How does a nanobody grip a surface where exposed aromatic rings sit among charged side chains and backbone groups looking for hydrogen bonds? That is the problem posed by this site on an ASCH domain-containing protein from Bacteroidaceae. All structures and binding outcomes here are computed, not measured.

Target: MNILLYADIPGLPEYVLLTRKAVTVPAIGDRLRINADRLACKFSRQVLEETPACHCFERNERTESMSVGDFLKECELAVSRREWSYEGGTPCCTLDVEVVEW

Starting nanobody: QVQLVESGGGVVQPGRSLRLSCAASGTTIKYNAMGWYRQAPGKQRELVASITSKRGTTNYADSVKGRFTISRDNSKNTMYLQMNSLKPEDTAVYYCAKITPLDDDDNDYWGQGTQVTVSS

Co-folded model of the target and the binder:
């Protein structure tokens, strides 16, 4: 079974593709770490490298000094909501996430 | 299976307009960036316009800025390219694409292309 799994990160202009071949999806409340180096979509990589973390997360000295991609390597996220779509033959699941620890 | 089908190409005079459509089936375009590419004879395929999945942020090649507009209608699972003020140098085969990582065969889907010819 293959599920297209995305994360919806506030402040980013596109959904972040986590995997195309998920067997299961995280439950609400599960903790995630996202390795931005493994997110090989051309647009996602460019956006993650060029967007300051403070555009997406709480503004402070750390989020002003690093990209979203670098911030995601250090923070822990929690799944707050799941949205399913069956519109295209392969099920898609989009995760809303919130920063828990970083 | 995933199919992208372009339509709307043709032969037009300089200064005229065309609207290309890209209908997707077997996948939803809602969650992915989409783009229009073109390839003129003897040249490499180049990105003409792209649109992000979430906010619909657009990007254009310098040669088409102000003349071309990319858009999508997620309810129809269709992407469009409005091409105004066409020039002979816009002559090419136009391809729509689901923009995904280039190193994974499951990620790159292309249409068969639609010919646009601008000549008097």

Numbering runs sequentially along each chain, not by an antibody scheme. Each round changes one binder residue in the running best, initially the starting nanobody, and only improvements carry forward.

Round 1 puts tryptophan in place of Tyr31, a CDR1 residue resting against target Tyr6, Tyr15, Ser85 and Cys92. This variant is predicted to bind less tightly than the running best. It has no reliable bound structure, so crowding by the larger ring is only a guess.

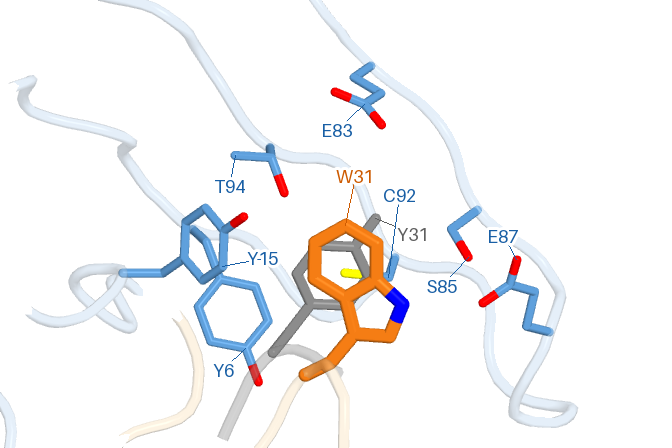
Tryptophan (orange) in place of Tyr31 (gray), with target residues including Tyr6, Tyr15, Ser85 and Cys92 in blue. Each close-up shows one of several predicted models, with close polar atoms joined by dashes; the text counts only contacts that most of the models share.

Round 2 tries methionine in place of Pro101 in CDR3, where proline touches target Ala40 and Cys41. The change seems to hurt predicted binding. Methionine's contacts are uncertain, but the loop may miss proline's rigidity.

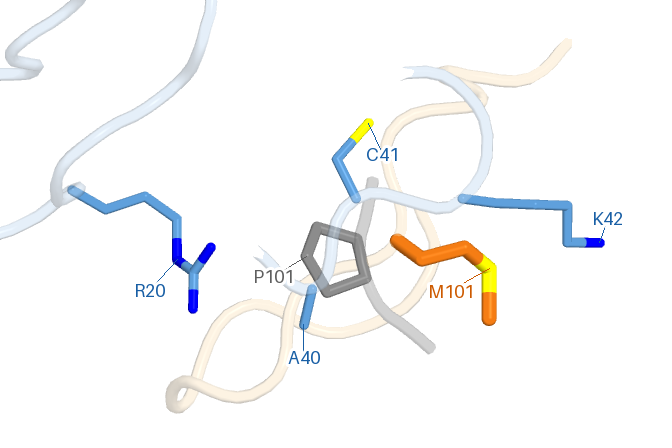
Methionine in place of Pro101, overlaid on the earlier pose, with target Ala40 and Cys41.

Round 3 puts phenylalanine in place of Lys54 in CDR2. The lysine forms a salt bridge with target Asp8, hydrogen-bonds to the backbone of Ile9, Leu12 and Pro13, and lies along Pro13, Glu14 and Tyr15. Binding drops, per the model. No dependable pose emerges, though a phenyl ring could not keep the salt bridge.

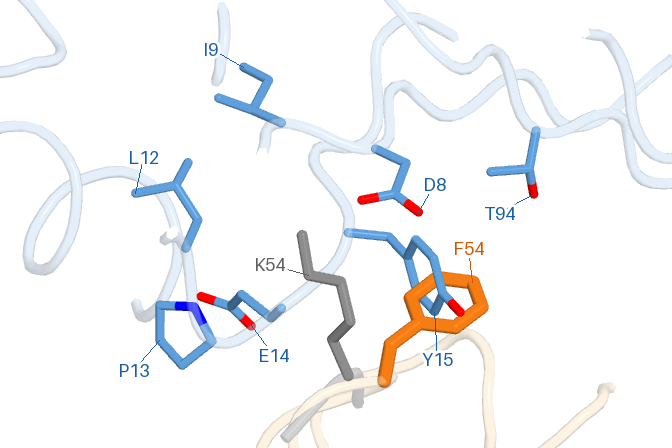
Phenylalanine in place of Lys54, overlaid on the earlier pose, with target Asp8, Ile9 and Leu12.

Round 4 tests glycine in place of Thr100, a CDR3 residue with no consistent target contact. The calculations indicate that this favors complex formation, and Gly100 joins the running best. The binder shifts, Gly100 makes a backbone-to-backbone hydrogen bond with target Lys42, and binder Leu102 reaches target Asp37, while CDR2 loses some contacts with target Pro13. Glycine probably allows a loop shape that threonine resists.

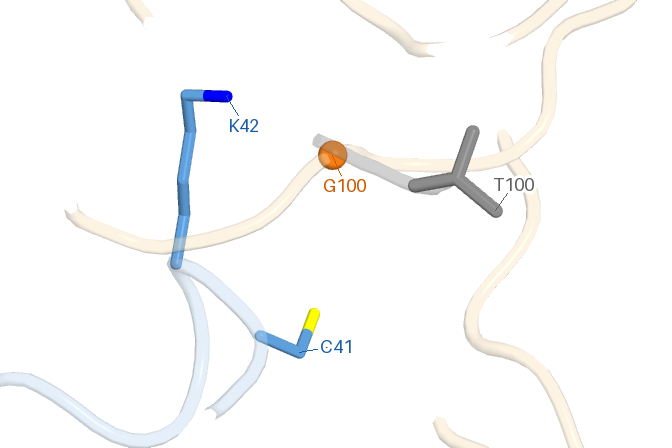
Glycine in place of Thr100, with target Cys41 and Lys42.

Round 5 puts tyrosine in place of Leu102. This CDR3 leucine touches target Asp37, Ala40, Lys42 and Arg45 and shares a backbone hydrogen bond with Ala40. The binder ends up with far worse predicted binding. It cannot be placed reliably, so a poor fit for the ring remains conjecture.

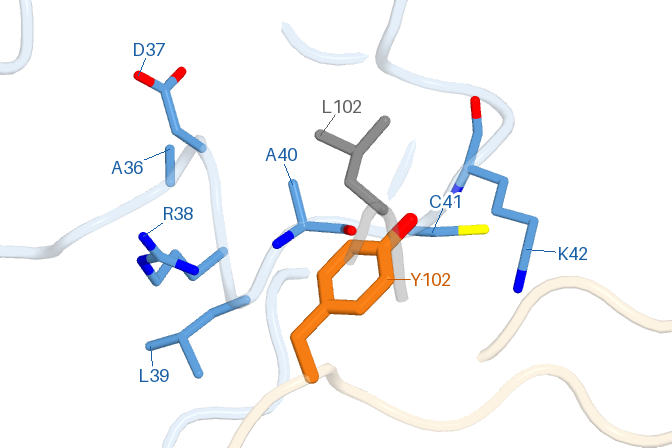
Tyrosine in place of Leu102, overlaid on the earlier pose, with target Asp37, Ala40 and Lys42.

Round 6 tries glycine in place of Arg55, a CDR2 residue that now has no steady partner on the target. This presumably makes the binder far superior in computed binding, so the running best carries Gly55 and Gly100. Gly55 has no steady partner either, but the pose moves. Binder Thr52 regains target Pro13, and binder Pro101 gains target Leu17 and Cys41, while binder Asn32 and Ser50 release target Tyr6 and Phe43, respectively. The benefit looks indirect, perhaps from an easier CDR2 turn.

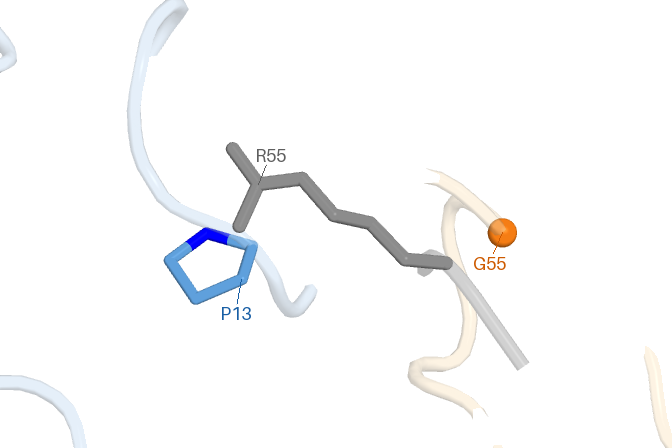
Glycine in place of Arg55, with target Pro13.

Round 7 revisits tyrosine in place of Leu102, whose backbone now hydrogen-bonds to target Arg20. This variant is predicted to bind less tightly than the running best. Tyrosine only grazes target Arg20 and Cys41, and binder Ala33 leaves target Phe43, so the added bulk apparently buys little.

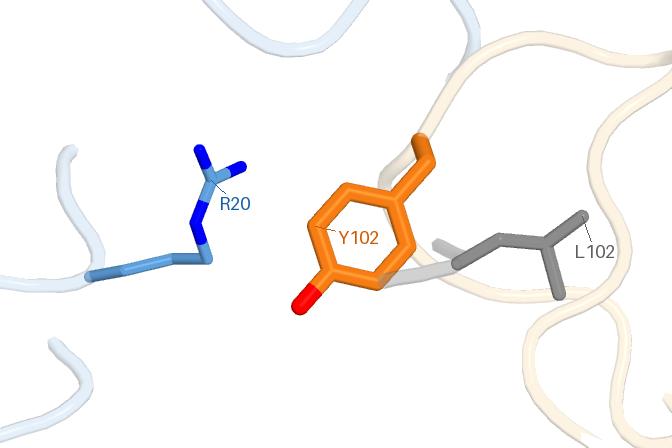
Tyrosine in place of Leu102, with target Arg20.

Round 8 puts arginine in place of Tyr31, still seated against target Tyr6, Tyr15, Ser85 and Cys92. The change seems to hurt modelled binding badly. Arginine trades Ser85 for a hydrogen bond to target Thr94, and binder Ala33 loses target Phe43. Taken with tryptophan, this suggests a preference for a ring of tyrosine's size.

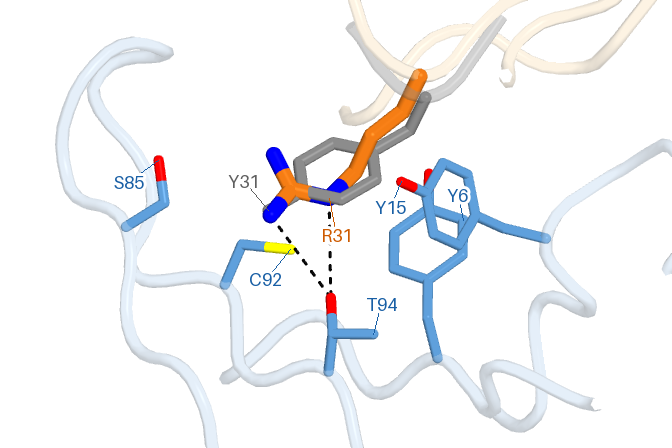
Arginine in place of Tyr31, with target Tyr6, Tyr15, Cys92 and Thr94.

Round 9 tests leucine in place of Gly100, which now just brushes target Phe43. Binding drops sharply, per the model. Leucine does settle against Phe43, but binder Leu102 loses its bond to target Arg20. The new hydrophobic contact probably costs CDR3 its preferred shape.

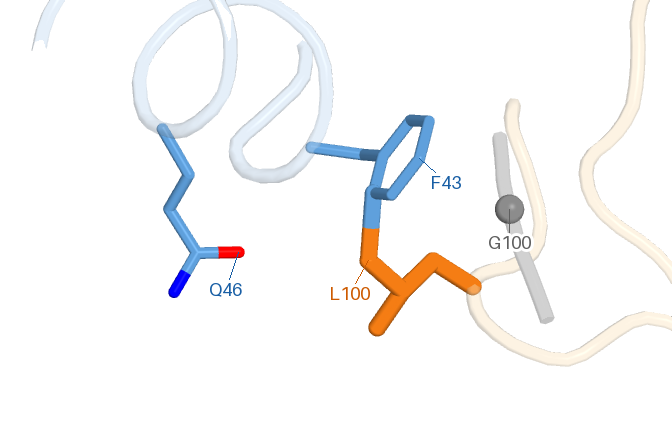
Leucine in place of Gly100, with target Phe43 and Gln46.

Round 10 puts tyrosine in place of Asp103, a CDR3 residue in faint contact with target Arg20. The calculations indicate that this strongly disfavors complex formation. In a shifted pose, tyrosine skims target Leu17, and Arg20 gains a salt bridge with binder Asp104 but loses its bond to binder Leu102. Lost charge or a rearranged loop could be responsible.

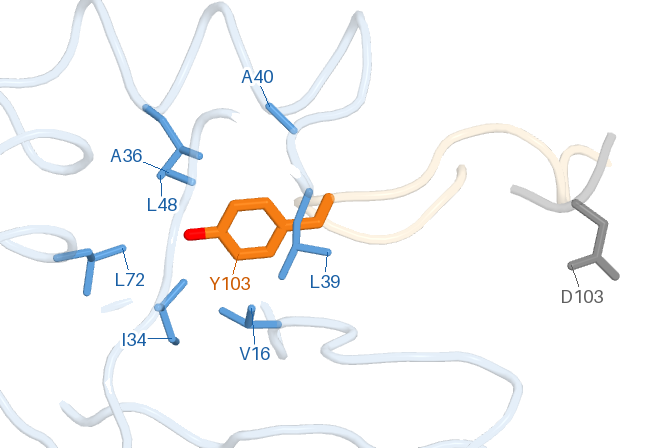
Tyrosine in place of Asp103, the old binder overlaid on the new pose, with target Val16, Leu39 and Ala40.

Round 11 tries serine in place of Gly100, at the edge of target Phe43. The binder ends up binding far worse in the prediction. Serine hardly meets Phe43, binder Pro101 comes off that ring, and the bond to target Arg20 goes, although CDR1 gains contacts. Trouble from so small a side chain points toward backbone geometry.

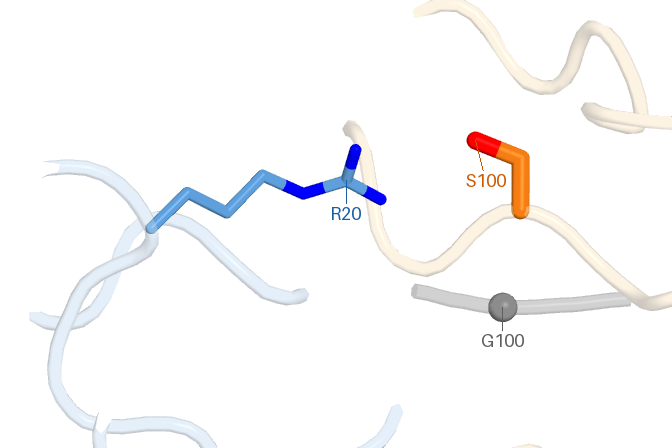
Serine in place of Gly100, the old binder overlaid on the new pose, with target Arg20.

Round 12 puts glutamate in place of Gly100, adding charge where glycine grazes target Phe43. In predicted binding, this leaves the binder far inferior to the running best. Glutamate leans on Phe43, while binder Pro101 loses target Leu17, Cys41 and Phe43. Hydrophobic, polar and charged replacements fare alike, which suggests that glycine's conformational freedom matters.

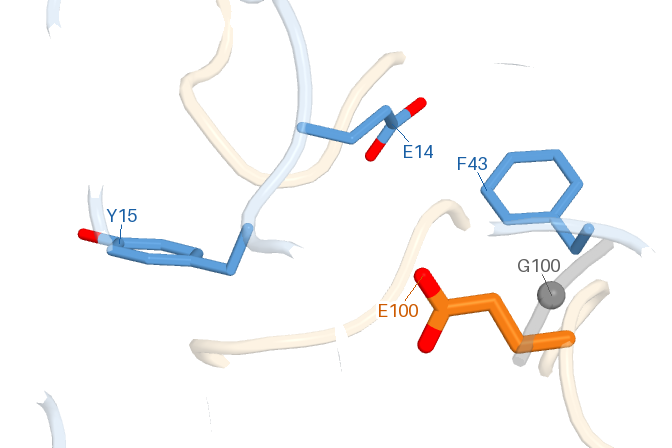
Glutamate in place of Gly100, with target Glu14, Tyr15 and Phe43.

Round 13 tests glycine in place of Asp103, removing the side chain from a residue lightly touching target Arg20. This variant is expected to bind much less tightly than the running best. Glycine has no lasting contact, and nothing is lost elsewhere, so the contacts don't explain a drop this large. Longer-range attraction between aspartate and Arg20 would fit both replacements.

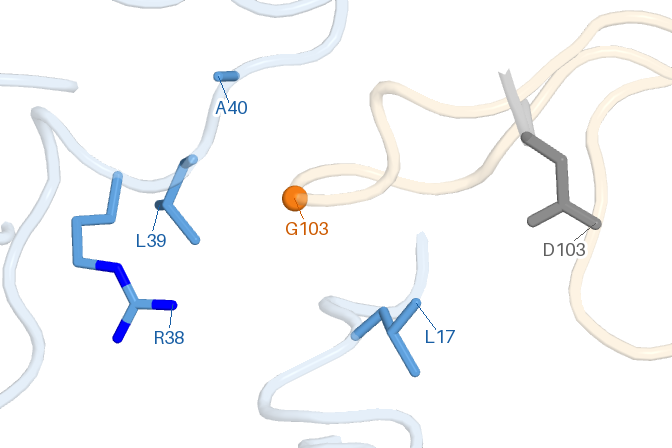
Glycine in place of Asp103, the old binder overlaid on the new pose, with target Leu17, Arg38 and Ala40.

Round 14 puts leucine in place of Lys54, which still pairs with target Asp8 and hydrogen-bonds to the Ile9 and Leu12 backbone. The change seems to hurt predicted binding greatly. Leucine lies along target Pro13, Glu14 and Tyr15 and makes a backbone bond to Pro13, but that apparently cannot replace the ammonium group's interactions.

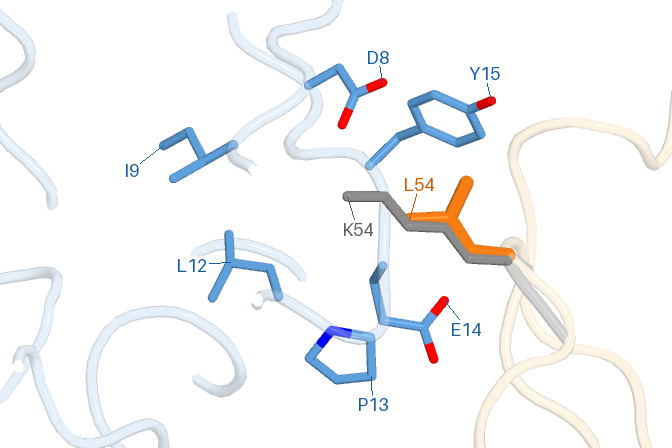
Leucine in place of Lys54, with target Asp8, Pro13, Glu14 and Tyr15.

Round 15 tries arginine in place of Pro101, now nestled against target Leu17, Cys41 and Phe43. Binding falls steeply, per the model. The binder moves, and arginine swaps that packing for a hydrogen bond to the backbone of target Tyr15. As with methionine, a long, flexible chain seems a poor substitute for a compact ring.

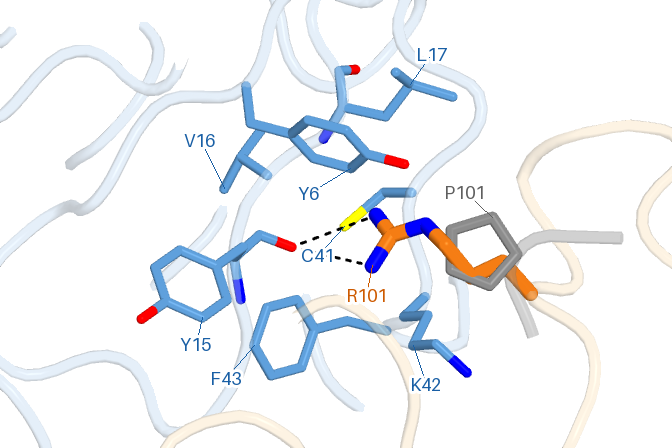
Arginine in place of Pro101, with target Tyr15, Leu17, Cys41 and Phe43.

Round 16 puts alanine in place of Lys54, shortening the side chain that reaches target Asp8, Ile9 and Leu12. The calculations indicate that this greatly disfavors complex formation. Alanine touches target Glu14 and Tyr15 and bonds to Pro13 through its backbone. Since a small residue also suffers, the missing charged tip is a likelier cause than crowding.

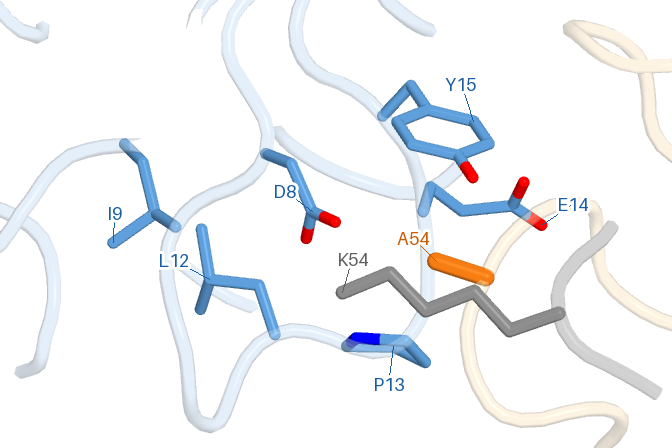
Alanine in place of Lys54, with target Asp8, Glu14 and Tyr15.

Round 17 returns to phenylalanine in place of Lys54, the partner of target Asp8, now with both glycines present. The binder ends up with far worse computed binding. The ring covers target Pro13, Glu14 and Tyr15, but the pose shifts and CDR3 loses contacts with target Arg20, Cys41 and Phe43. Again, packing seems unable to replace lysine's polar bonds.

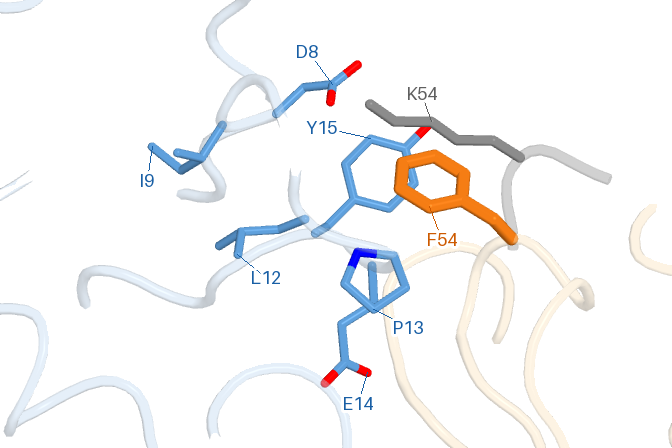
Phenylalanine in place of Lys54, with target Asp8, Pro13, Glu14 and Tyr15.

Round 18 tests lysine in place of Ser53. This CDR2 serine hydrogen-bonds to target Glu14 and the Tyr15 backbone, and rests against Tyr15. The change presumably makes the binder far inferior to the running best in modelled binding. With no trustworthy pose, I can only infer that lysine is too long for those close-range bonds.

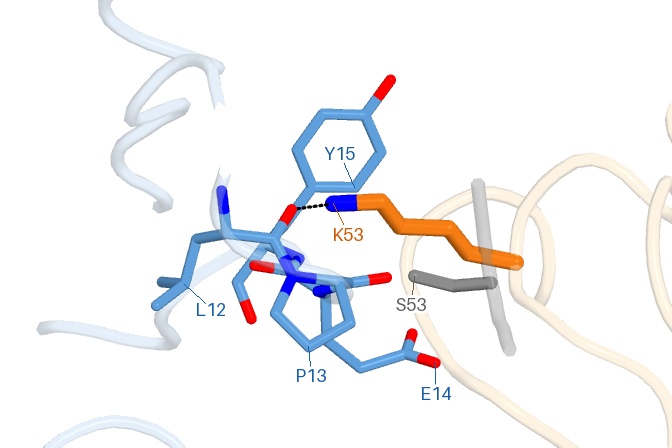
Lysine in place of Ser53, with target Glu14 and Tyr15.

Round 19 puts valine in place of Thr52, which sits against target Pro13 and Glu14. This variant is predicted to bind much less tightly than the running best. Valine keeps only Glu14, the pose changes, and binder Pro101 leaves target Leu17, Cys41 and Phe43. The two side chains are similar in size, so threonine's hydroxyl may help organize CDR2.

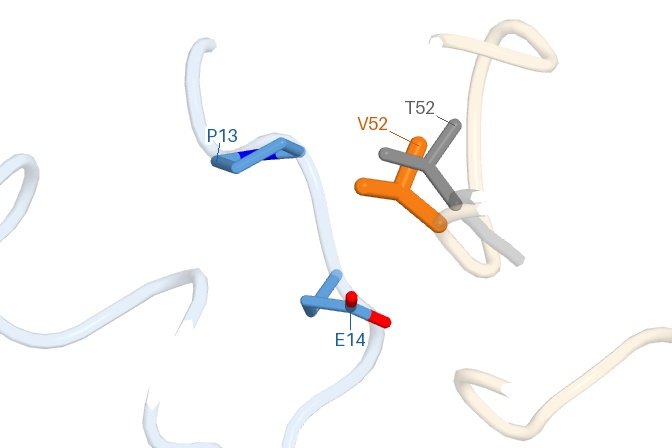
Valine in place of Thr52, the old binder overlaid on the new pose, with target Pro13 and Glu14.

The overall best is the round 6 design, with glycine in place of both Arg55 and Thr100. It is predicted to bind far better than the start, with moderate confidence in its modelled interface.

Final sequence: QVQLVESGGGVVQPGRSLRLSCAASGTTIKYNAMGWYRQAPGKQRELVASITSKGGTTNYADSVKGRFTISRDNSKNTMYLQMNSLKPEDTAVYYCAKIGPLDDDDNDYWGQGTQVTVSS

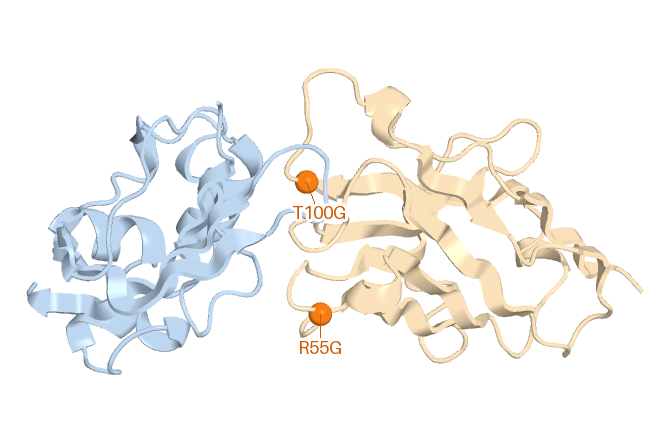
The final complex, target pale blue and binder pale orange, with the changed positions 55 and 100 as orange spheres.

The predictions favor a binder that engages this target with all three loops. In CDR1, Tyr31 supplies a moderately sized ring for target Tyr6 and Tyr15, while Lys30, never varied here, pairs with target Glu83. In CDR2, they favor small hydroxyl-bearing residues at 52 and 53, and lysine at 54 to reach target Asp8 and nearby backbone carbonyls. In CDR3, compact Pro101 suits the target's hydrophobic Leu17, Cys41 and Phe43 patch, binder Leu102 offers its backbone to target Arg20, and aspartate is preferred at 103 despite little direct contact.

The predictions also favor glycine at binder positions 55 and 100, probably because it lets neighboring residues seat well, though that preference does not extend to 103. They argue against a side chain at 100, removing the charge at 54 or the hydroxyl at 52, and longer or bulkier residues at 31, 53, 101 and 102.